# Shaping a nanobody against a bacterial halide peroxidase

A tryptophan on a loop of a bacterial halide peroxidase marks the site studied here. Around it, this target presents aromatic and aliphatic side chains on helices, along with a loop rich in acidic residues. The binder is a nanobody. Every structure here is a prediction, and every verdict on binding is inferred from those predictions rather than measured.

Target sequence: MQELFIEVEENVKLYVRDSGGKEDVLVFIPGFTFTSEVFQHQVNYFSSNYRVIIIDPRSHGKSTTTVHGNDYVTHGMDLHMVLQSLGLTNVHLVGWSFGCLTVWEYVKQFGSDHLKSTTFIDMPPKSLSVNENDWVEGNLDDMAHVYHASLRDEKGQKEFIKSYSENVMIQRNLTNSELDWIIGQSLLTPPHVAASLFASGLFSDYRTEAQQLSTEIPTLFIIAKHWSDVAKPYLKQLASKADIEILGGHMMFWEYPERFNALLKEFLA

Starting nanobody: EVQLVESGGGVVQPGGSLRLSCVASRIIVGLVNMAWYRQTPGNQRDWLATIIIGGSTLYADSVKGRFTVSRDNAKNTVYLQMNSLRPEDTALYYCRDEFKDYWGQGTLVTVSS

The predicted pose of the binder on its target:
């Protein structure tokens, strides 16, 4: 893997890992406070047949931490600038969690003409609703409590990521080493940035983009089991032509890499 | 490790109401599926209701319209509001974290005249 720093704005560089050398391009975008490291199983599996590109988002991992632009509108533009800088015009995009918001925002701003396919790992296209049948994160009052309790400082962020990893992301028990690796990545994103990104994602609505993509190009959703009973019927109404697969927890690509990689490979074929 | 503590059980007359509480630790109840079950002696635990991430609720036919599951994220607590109680609702009631299959100790509800 070659390591690159791509300037997306004056004095703002994104860290990019690029396996190079292949015609088919597969781009991975990590979730809220995570880094390109989470996709190592996918790098190992797909680099033999694909050019694999993994991006640390703005203010994540090794990318420039900024005071401004910590919102998904900017993250969508950042993705465009990375693709343009690398001369990429025919790619498979894979977003995980809030990384899906970057993909939908990219499509909102730039369309799908440069995309072969899109894959969305476990993210509803709209985070808030009062309708009990919607696939969403919650209502505003519930999510305001999570925001206020969890994202005020480094301690709150650490406790949130630990609890979320143990109770939402990974079904098996995590080792202390695995927890340290997860928490260590997350804390590279400052708490005030994490709070800004959480709010930006919470107030977003990409239902139009999700519906549109499912009719324009091959689209896959890979959904964690614990909310699939709500997600699956919702997606059949919103994005009826998209493929839907159910696997594991929120970080199933890391916990069940063989099953995830097989599902993605089959979809990409 | 997740800990779940149920409370609010007791003795009630037919047609009465009770509210059960499940206080959780080491999880955020708003970010996981939480469920209520009940068990009578000699029987398996019966599923009653689930509140899913995002707030969607599901109910068993036997309790639909009579029982309501809800949560209070500020108190990290899940509730089961039980109305129009019947003698056959007499059971030990459990809350459950469905992600890692954690159960509470249970709270006893007795419906008798």
């Amino acid at each position: 893997m070659q390591e690159l720093f791509i300037e997306v704005e004056e004095n703002v560089k994104l860290y990019v890992r690029d396996s190079g050398g292949k015609e088919d391009v597969l781009v991975f975008i990590p979730g809220f406070t995570f880094t390109s490291e989470v996709f190592q199983h996918q790098v190992n599996y797909f680099s033999s047949n694909y050019r694999v590109i993994i991006i640390d988002p703005r203010s994540h991992g090794k990318s420039t931490t900024t005071v401004h632009g910590n919102d998904y509108v900017t993250h969508g533009m950042d993705l465009h600038m990375v693709l343009q800088s690398l001369g990429l015009t025919n790619v498979h995009l894979v977003g995980w969690s809030f990384g899906c918001l970057t993909v939908w925002e990219y499509v909102k701003q730039f369309g799908s003409d440069h995309l072969k396919s899109t894959t969305f790992i476990d993210m509803p296209p709209k985070s808030l609703s009062v309708n009990e049948n919607d696939w969403v994160e919650g209502n505003l009052d519930d999510m305001a409590h999570v925001y206020h309790a969890s994202l005020r400082d480094e301690k709150g962020q650490k406790e949130f990521i630990k609890s979320y990893s143990e109770n939402v992301m990974i079904q098996r028990n995590l080792t202390n080493s695995e927890l340290d690796w997860i928490i260590g990545q997350s804390l590279l994103t400052p708490p005030h940035v994490a709070a800004s990104l959480f709010a930006s994602g919470l107030f977003s609505d990409y239902r139009t983009e999700a519906q549109q993509l499912s009719t324009e190009i091959p689209t896959l959703f890979i959904i964690a089991k614990h909310w699939s009973d709500v997600a699956k019927p919702y997606l059949k109404q919103l994005a009826s032509k998209a493929d839907i697969e159910i696997l594991g927890g929120h970080m199933m690509f890391w916990e069940y890499p063989e099953r995830f990689n097989a599902l993605l490979k089959e979809f990409l074929a | 490790e997740v800990q779940l503590v149920e409370s609010g059980g007791g003795v009630v007359q037919p047609g009465g109401s009770l509210r059960l509480s499940c206080v959780a630790s080491r999880i955020i109840v708003g970010l996981v599926n939480m469920a209520w079950y009940r068990q009578t002696p000699g029987n398996q635990r019966d599923w009653l209701a689930t509140i899913i991430i995002g707030g969607s609720t599901l109910y068993a036919d036997s309790v639909k319209g009579r029982f309501t599951v809800s949560r209070d994220n500020a108190k990290n607590t899940v509730y089961l509001q039980m109305n129009s109680l019947r003698p056959e609702d007499t059971a030990l009631y459990y809350c459950r974290d469905e992600f890692k299959d954690y159960w509470g100790q249970g709270t006893l509800v007795t419906v008798s005249s």

Residues are numbered sequentially along each chain, not by an antibody scheme. At the start, the binder's CDR1 loop lies against target Phe160, Tyr164 and Asn167, while CDR2 meets the tryptophan, Trp227. CDR3 reaches the target stretch from Glu166 to Arg172.

## Round 1: I53R

Problem: Does I53R damage the interface between the starting binder and the target?

Solution: No, it likely benefits binding. In CDR2, Ile53 rests against target His226 and Trp227. Arginine gives up the His226 contact but keeps Trp227, forms a salt bridge with Glu137, and both packs against and hydrogen-bonds to Tyr164. A long side chain with a positive tip plausibly suits this mix of aromatic and acidic neighbours. I53R is carried forward.

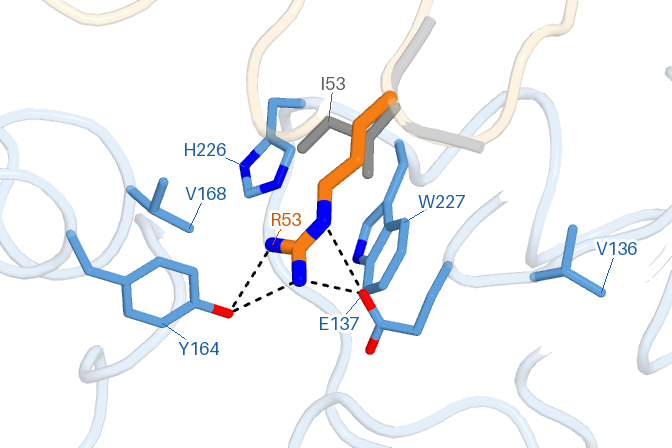
I53R, with the old side chain in gray, the new one in orange, and target residues including Glu137, Tyr164 and Trp227 in blue. Dashes in these pictures mark polar contacts in a single prediction; the description keeps to bonds found in a majority of the models.

## Round 2: S56W

Problem: What is your best estimate: does S56W strengthen, weaken or preserve binding?

Solution: It weakens binding, by this prediction. Ser56 in CDR2 hydrogen-bonds to the backbone of target Glu132, whereas tryptophan lies against Glu132 and Val136. Elsewhere, binder Arg26 gains a backbone hydrogen bond to target Asn167, and binder Asn73 stops packing against target Asp142. The bulky indole may fit awkwardly beside this loop. Ser56 stays.

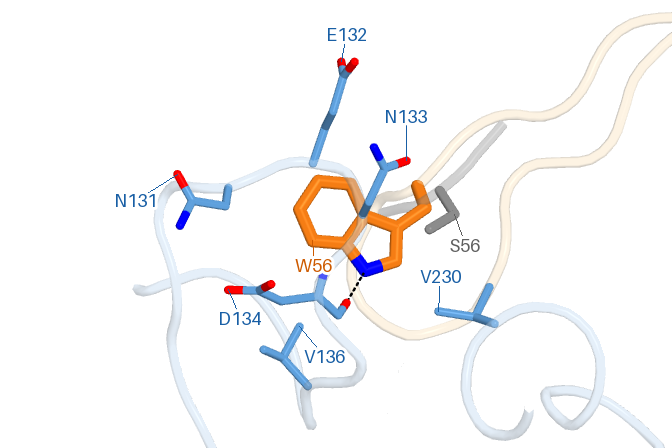
S56W beside target Glu132, Asn133 and Val136.

## Round 3: I52V

Problem: Does I52V leave the binder's affinity intact?

Solution: Yes, predicted affinity is essentially intact. Ile52 in CDR2 touches target Trp227 and Val230, and valine reaches both. It is one carbon smaller but similarly branched, which seems sufficient for this hydrophobic patch. With no clear gain, the best design so far keeps Ile52.

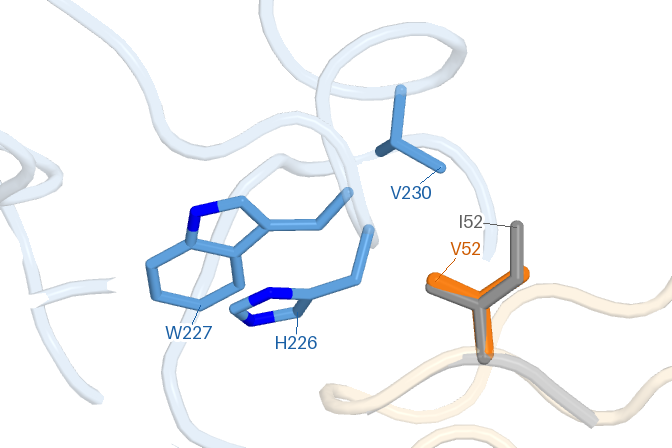
I52V with target His226, Trp227 and Val230.

## Round 4: S56F

Problem: Is S56F tolerated without loss of affinity?

Solution: Yes, with modelled affinity about unchanged. Phenylalanine trades serine's hydrogen bond to the target Glu132 backbone for packing against Asn133 and Val230, while binder Ile52 loses touch with Val230. The hydrogen bond therefore looks replaceable, and tryptophan's trouble here more likely comes from its size or placement. Ser56 is retained.

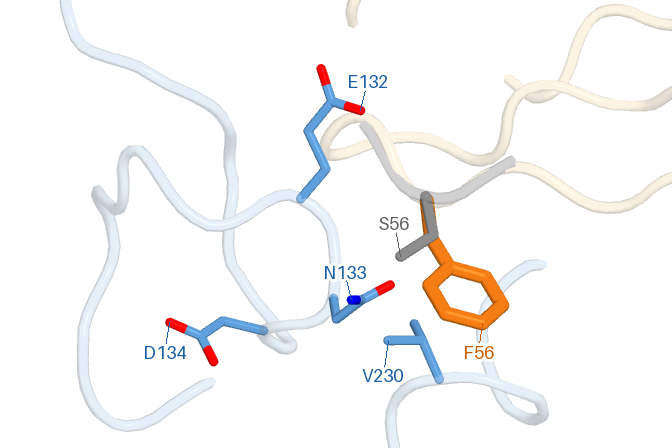
S56F near target Glu132, Asn133 and Val230.

## Round 5: I27Y

Problem: Can you tell whether I27Y damages the interface?

Solution: Binding likely holds. In CDR1, isoleucine and tyrosine both lean on target Asn167. Binder Arg53 and Lys100 gain hydrogen bonds to the target backbone at Glu137 and Gln171, respectively, while packing is lost between binder Val32 and target Asn167 and between binder Asn73 and target Asp142. These shifts may offset one another. The substitution is not kept.

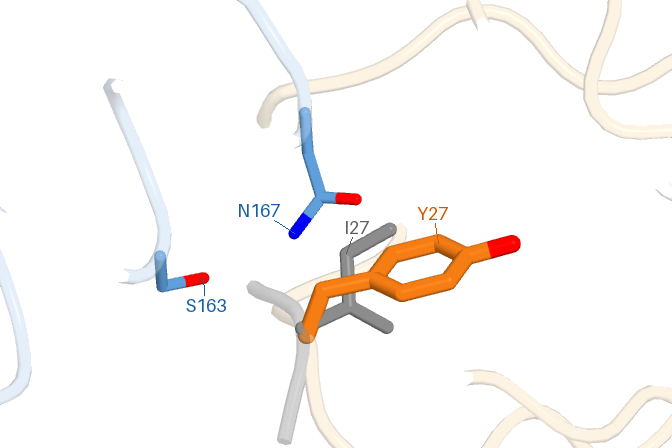
I27Y beside target Ser163 and Asn167.

## Round 6: I52F

Problem: Would you expect I52F to strengthen, weaken or preserve binding?

Solution: It weakens binding greatly, by the computed estimate. Phenylalanine touches target Trp227 and Val230, as isoleucine does, but neighbouring binder Arg53 loses its packing against Trp227. Since valine is tolerated here, a reasonable inference is that the larger, rigid ring crowds CDR2 around the tryptophan. Ile52 remains.

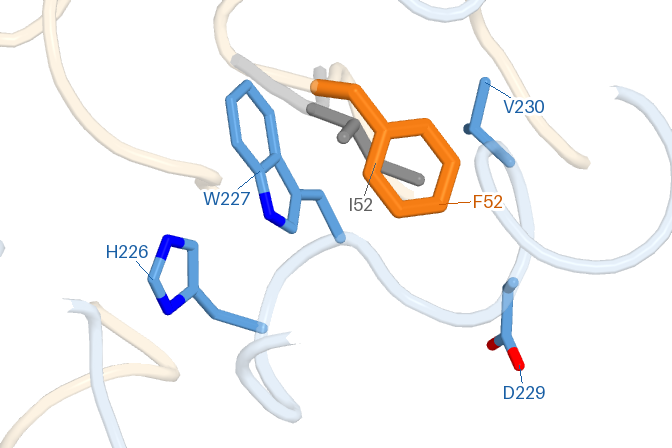
I52F with target Trp227, Asp229 and Val230.

## Round 7: R26S

Problem: Does R26S leave affinity intact?

Solution: Yes, affinity is predicted to stay about the same. In the best design so far, Arg26 of CDR1 only grazes target Ser163 and Asn167. Ser26 makes a backbone hydrogen bond to Asn167, an interaction that needs no particular side chain. The long, charged arginine appears to contribute little, but replacing it brings no clear gain, so it stays.

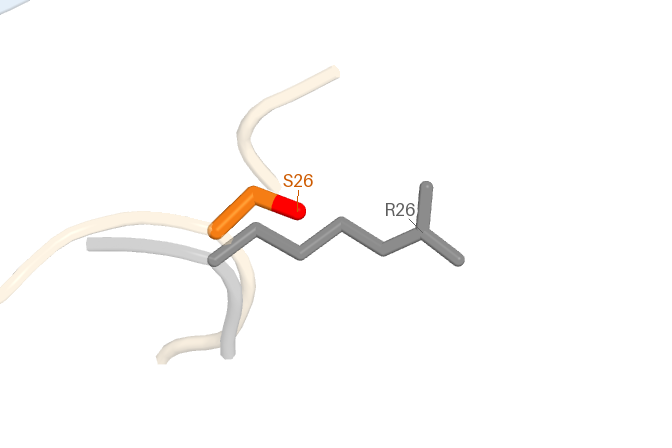
R26S, with no target residue close enough to be drawn.

## Round 8: R53K+G55L+D97N

Problem: Is R53K+G55L+D97N tolerated without loss of affinity?

Solution: Yes, and predicted affinity even improves greatly. In CDR2, Lys53 preserves arginine's salt bridge to target Glu137, its hydrogen bond to Tyr164 and its contact with Trp227, though it no longer packs against Tyr164. Nearby, binder Gly55 scarcely reaches target Glu132, whereas leucine nestles against Ser129, Val130, Glu132, Val136, Gly138 and Asn139. In CDR3, Asp97 brushes target Asn167, and Asn97 has no lasting target contact.

Leucine's new packing is an attractive explanation, since even a polar loop offers nonpolar surface. The substitutions arrive together, however, so none can take the credit alone. All three are carried forward.

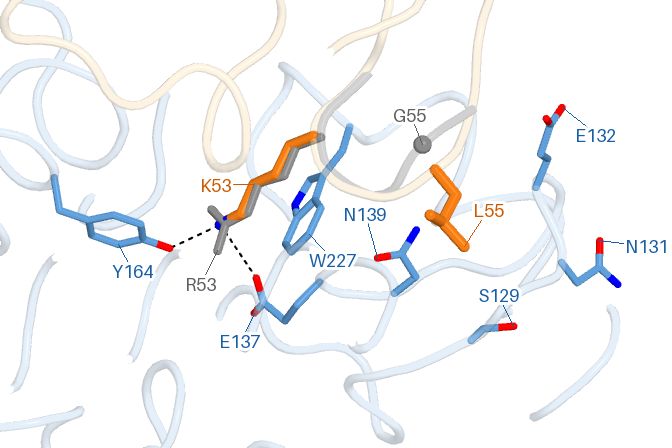
R53K and G55L among target Ser129, Glu132, Glu137, Asn139, Tyr164 and Trp227.

## Round 9: L31W

Problem: Does L31W damage the interface of the best design so far?

Solution: Yes, binding likely suffers. Leu31 in CDR1 sits against a hydrophobic cluster of target Val146, Phe160 and Tyr164. Tryptophan keeps those partners and adds Ser150, so the contacts alone do not explain the decline. Its ring may be too large to settle comfortably. Leu31 stays.

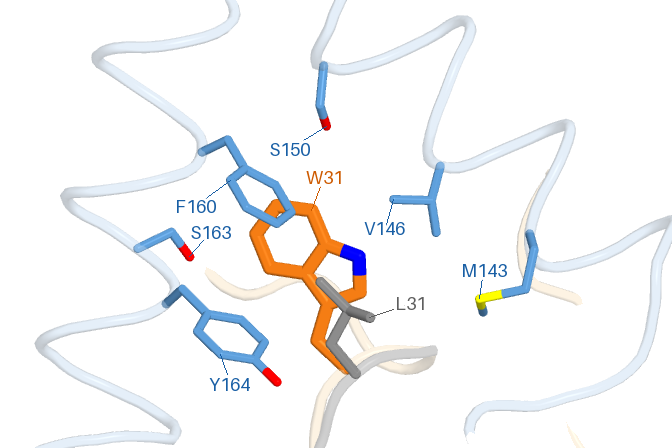
L31W with target Val146, Ser150, Phe160 and Tyr164.

## Round 10: I28E+V32A+Y102A

Problem: By your estimate, does I28E+V32A+Y102A strengthen, weaken or preserve binding?

Solution: It weakens binding sharply, by this prediction. In CDR1, Ile28 lightly touches target Val146, Ser150, Phe160 and Ser163, while glutamate skims only Ser163. Binder Val32 rests against target Asn167, and Tyr102 of CDR3 brushes it, but neither alanine holds a steady contact.

Elsewhere, binder Lys53 exchanges its hydrogen bond to target Tyr164 for packing against Tyr164, Val168 and His226. Binder Leu31 and Asn73 lose their packing against target Val146 and Asp142, respectively. A charge near hydrophobic surface and the trimming of side chains could each be costly, but their effects cannot be separated. None of the substitutions is kept.

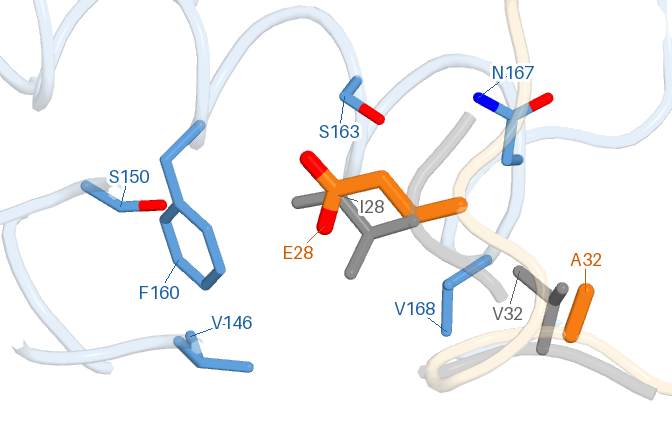
I28E and V32A near target Val146, Phe160, Ser163 and Asn167.

## Round 11: I52L+L55Y+F99I

Problem: Does I52L+L55Y+F99I leave affinity intact?

Solution: No, expected affinity drops steeply. Beforehand, binder Ile52 meets target Trp227 and Val230, and binder Leu55 lies along the target loop from Ser129 to Asn139. Phe99 of CDR3 covers target Asn167 through Gln171, plus Gly249. Afterwards, the binder cannot be placed reliably on the target, so its new contacts are unknown. Reshaping several packing residues at once may spoil the fit, though no single substitution can be blamed. The best design so far is unchanged.

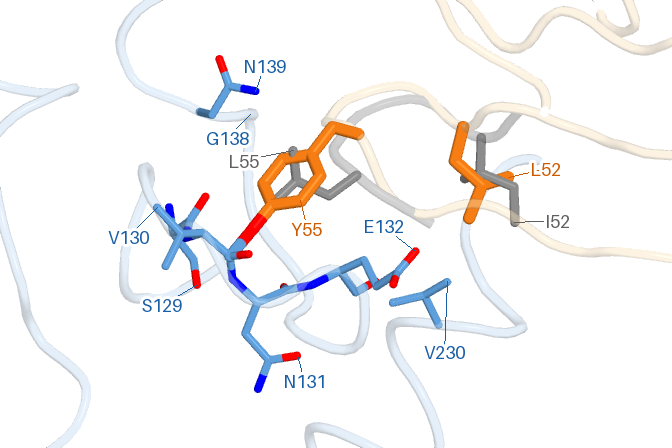
L55Y and I52L with target Ser129, Glu132, Asn139 and Val230.

## Round 12: I28W+L31M+L55N

Problem: Can the binder take I28W+L31M+L55N without losing affinity?

Solution: No, modelled affinity falls. In CDR1, Trp28 rests on target Ala149, replacing isoleucine's glancing contacts, and Met31 keeps leucine's partners, target Val146, Phe160 and Tyr164. In CDR2, Asn55 hydrogen-bonds to target Asp142 but gives up leucine's broad packing along the loop. That may be a poor trade, although the CDR1 substitutions could also contribute. All three are set aside.

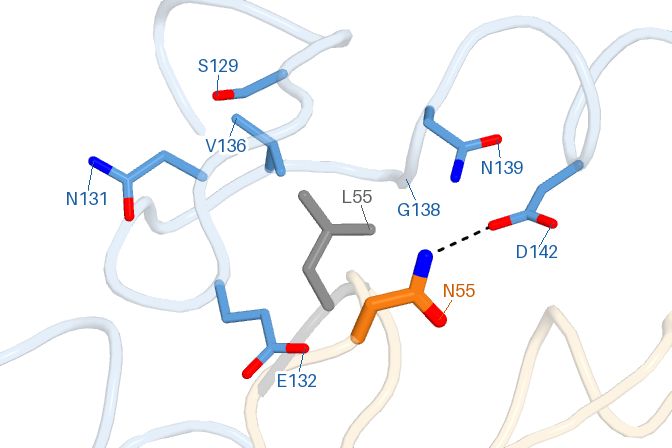
L55N with target Glu132, Val136, Asn139 and Asp142.

## Round 13: R26N

Problem: Would you say R26N damages the interface?

Solution: No, binding likely holds. At this CDR1 position, arginine and asparagine both make only faint contact with target Ser163 and Asn167. Together with the serine result, this suggests a peripheral side chain whose charge matters little. Arg26 is retained.

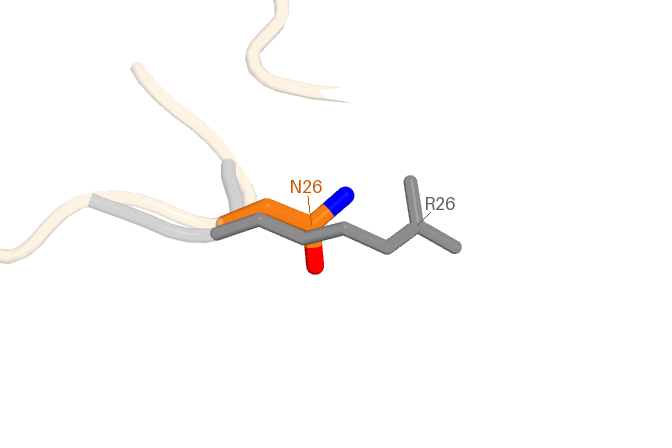
R26N, with no target residue near enough to appear.

## Round 14: L55F

Problem: What is your estimate for L55F: stronger, weaker or preserved binding?

Solution: Weaker, by the computed estimate. Like leucine, phenylalanine at this CDR2 position touches target Ser129, Val130, Glu132, Gly138 and Asn139, but it loses Val136 and picks up Asn131. Framework Ala74 of the binder also gains contact with target His145. A flat ring may follow the loop's contours less well than a branched chain. Leu55 stays.

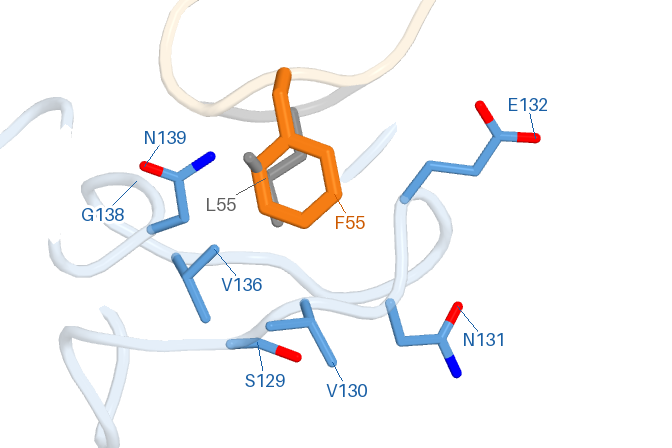
L55F beside target Val130, Asn131, Glu132 and Val136.

## What this target wants

The best design overall carries I53K+G55L+D97N relative to the start. It is predicted to bind far better, and its interface is modelled with confidence.

Final nanobody: EVQLVESGGGVVQPGGSLRLSCVASRIIVGLVNMAWYRQTPGNQRDWLATIIKGLSTLYADSVKGRFTVSRDNAKNTVYLQMNSLRPEDTALYYCRNEFKDYWGQGTLVTVSS

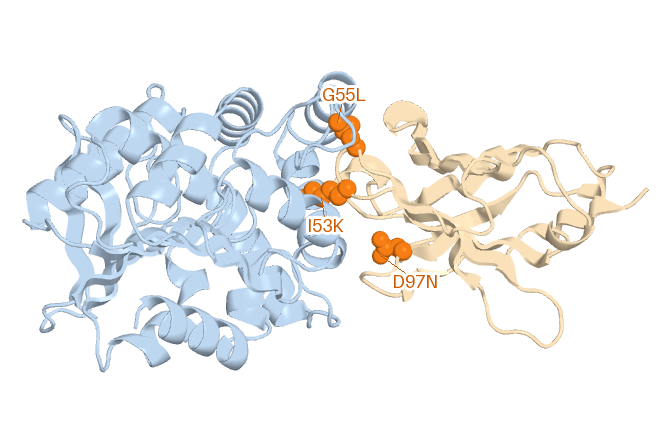
The whole final complex, with the target in pale blue, the binder in pale orange, and side chains that differ from the start as orange spheres.

In the binder's CDR2, the predictions favor a long, positively charged residue at position 53, able to reach target Glu137 and Tyr164 while lying against Trp227. They favor compact isoleucine or valine at position 52, against target Trp227 and Val230, and leucine at position 55, along the target's acidic loop.

In CDR1, Leu31 suits the cluster of target Val146, Phe160 and Tyr164, while Val32 meets target Asn167 and Asn33 hydrogen-bonds to the backbone of target His226. In CDR3, Phe99 supplies broad packing and Lys100 hydrogen-bonds to the target backbone at Glu166 and Arg172. Framework Asn73 engages target Asp142 and His145. Of these binder residues, only Leu31 is varied alone, so the case for the others rests mainly on their modelled contacts.

Binder positions 26 and 27 accept the alternatives tried, and position 56 accepts phenylalanine. The predictions disfavor phenylalanine at 52 or 55, tryptophan at 31 or 56, and the combinations I28E+V32A+Y102A, I52L+L55Y+F99I and I28W+L31M+L55N. On this surface, they favor matched charge and well-fitted aliphatic side chains over added aromatic bulk.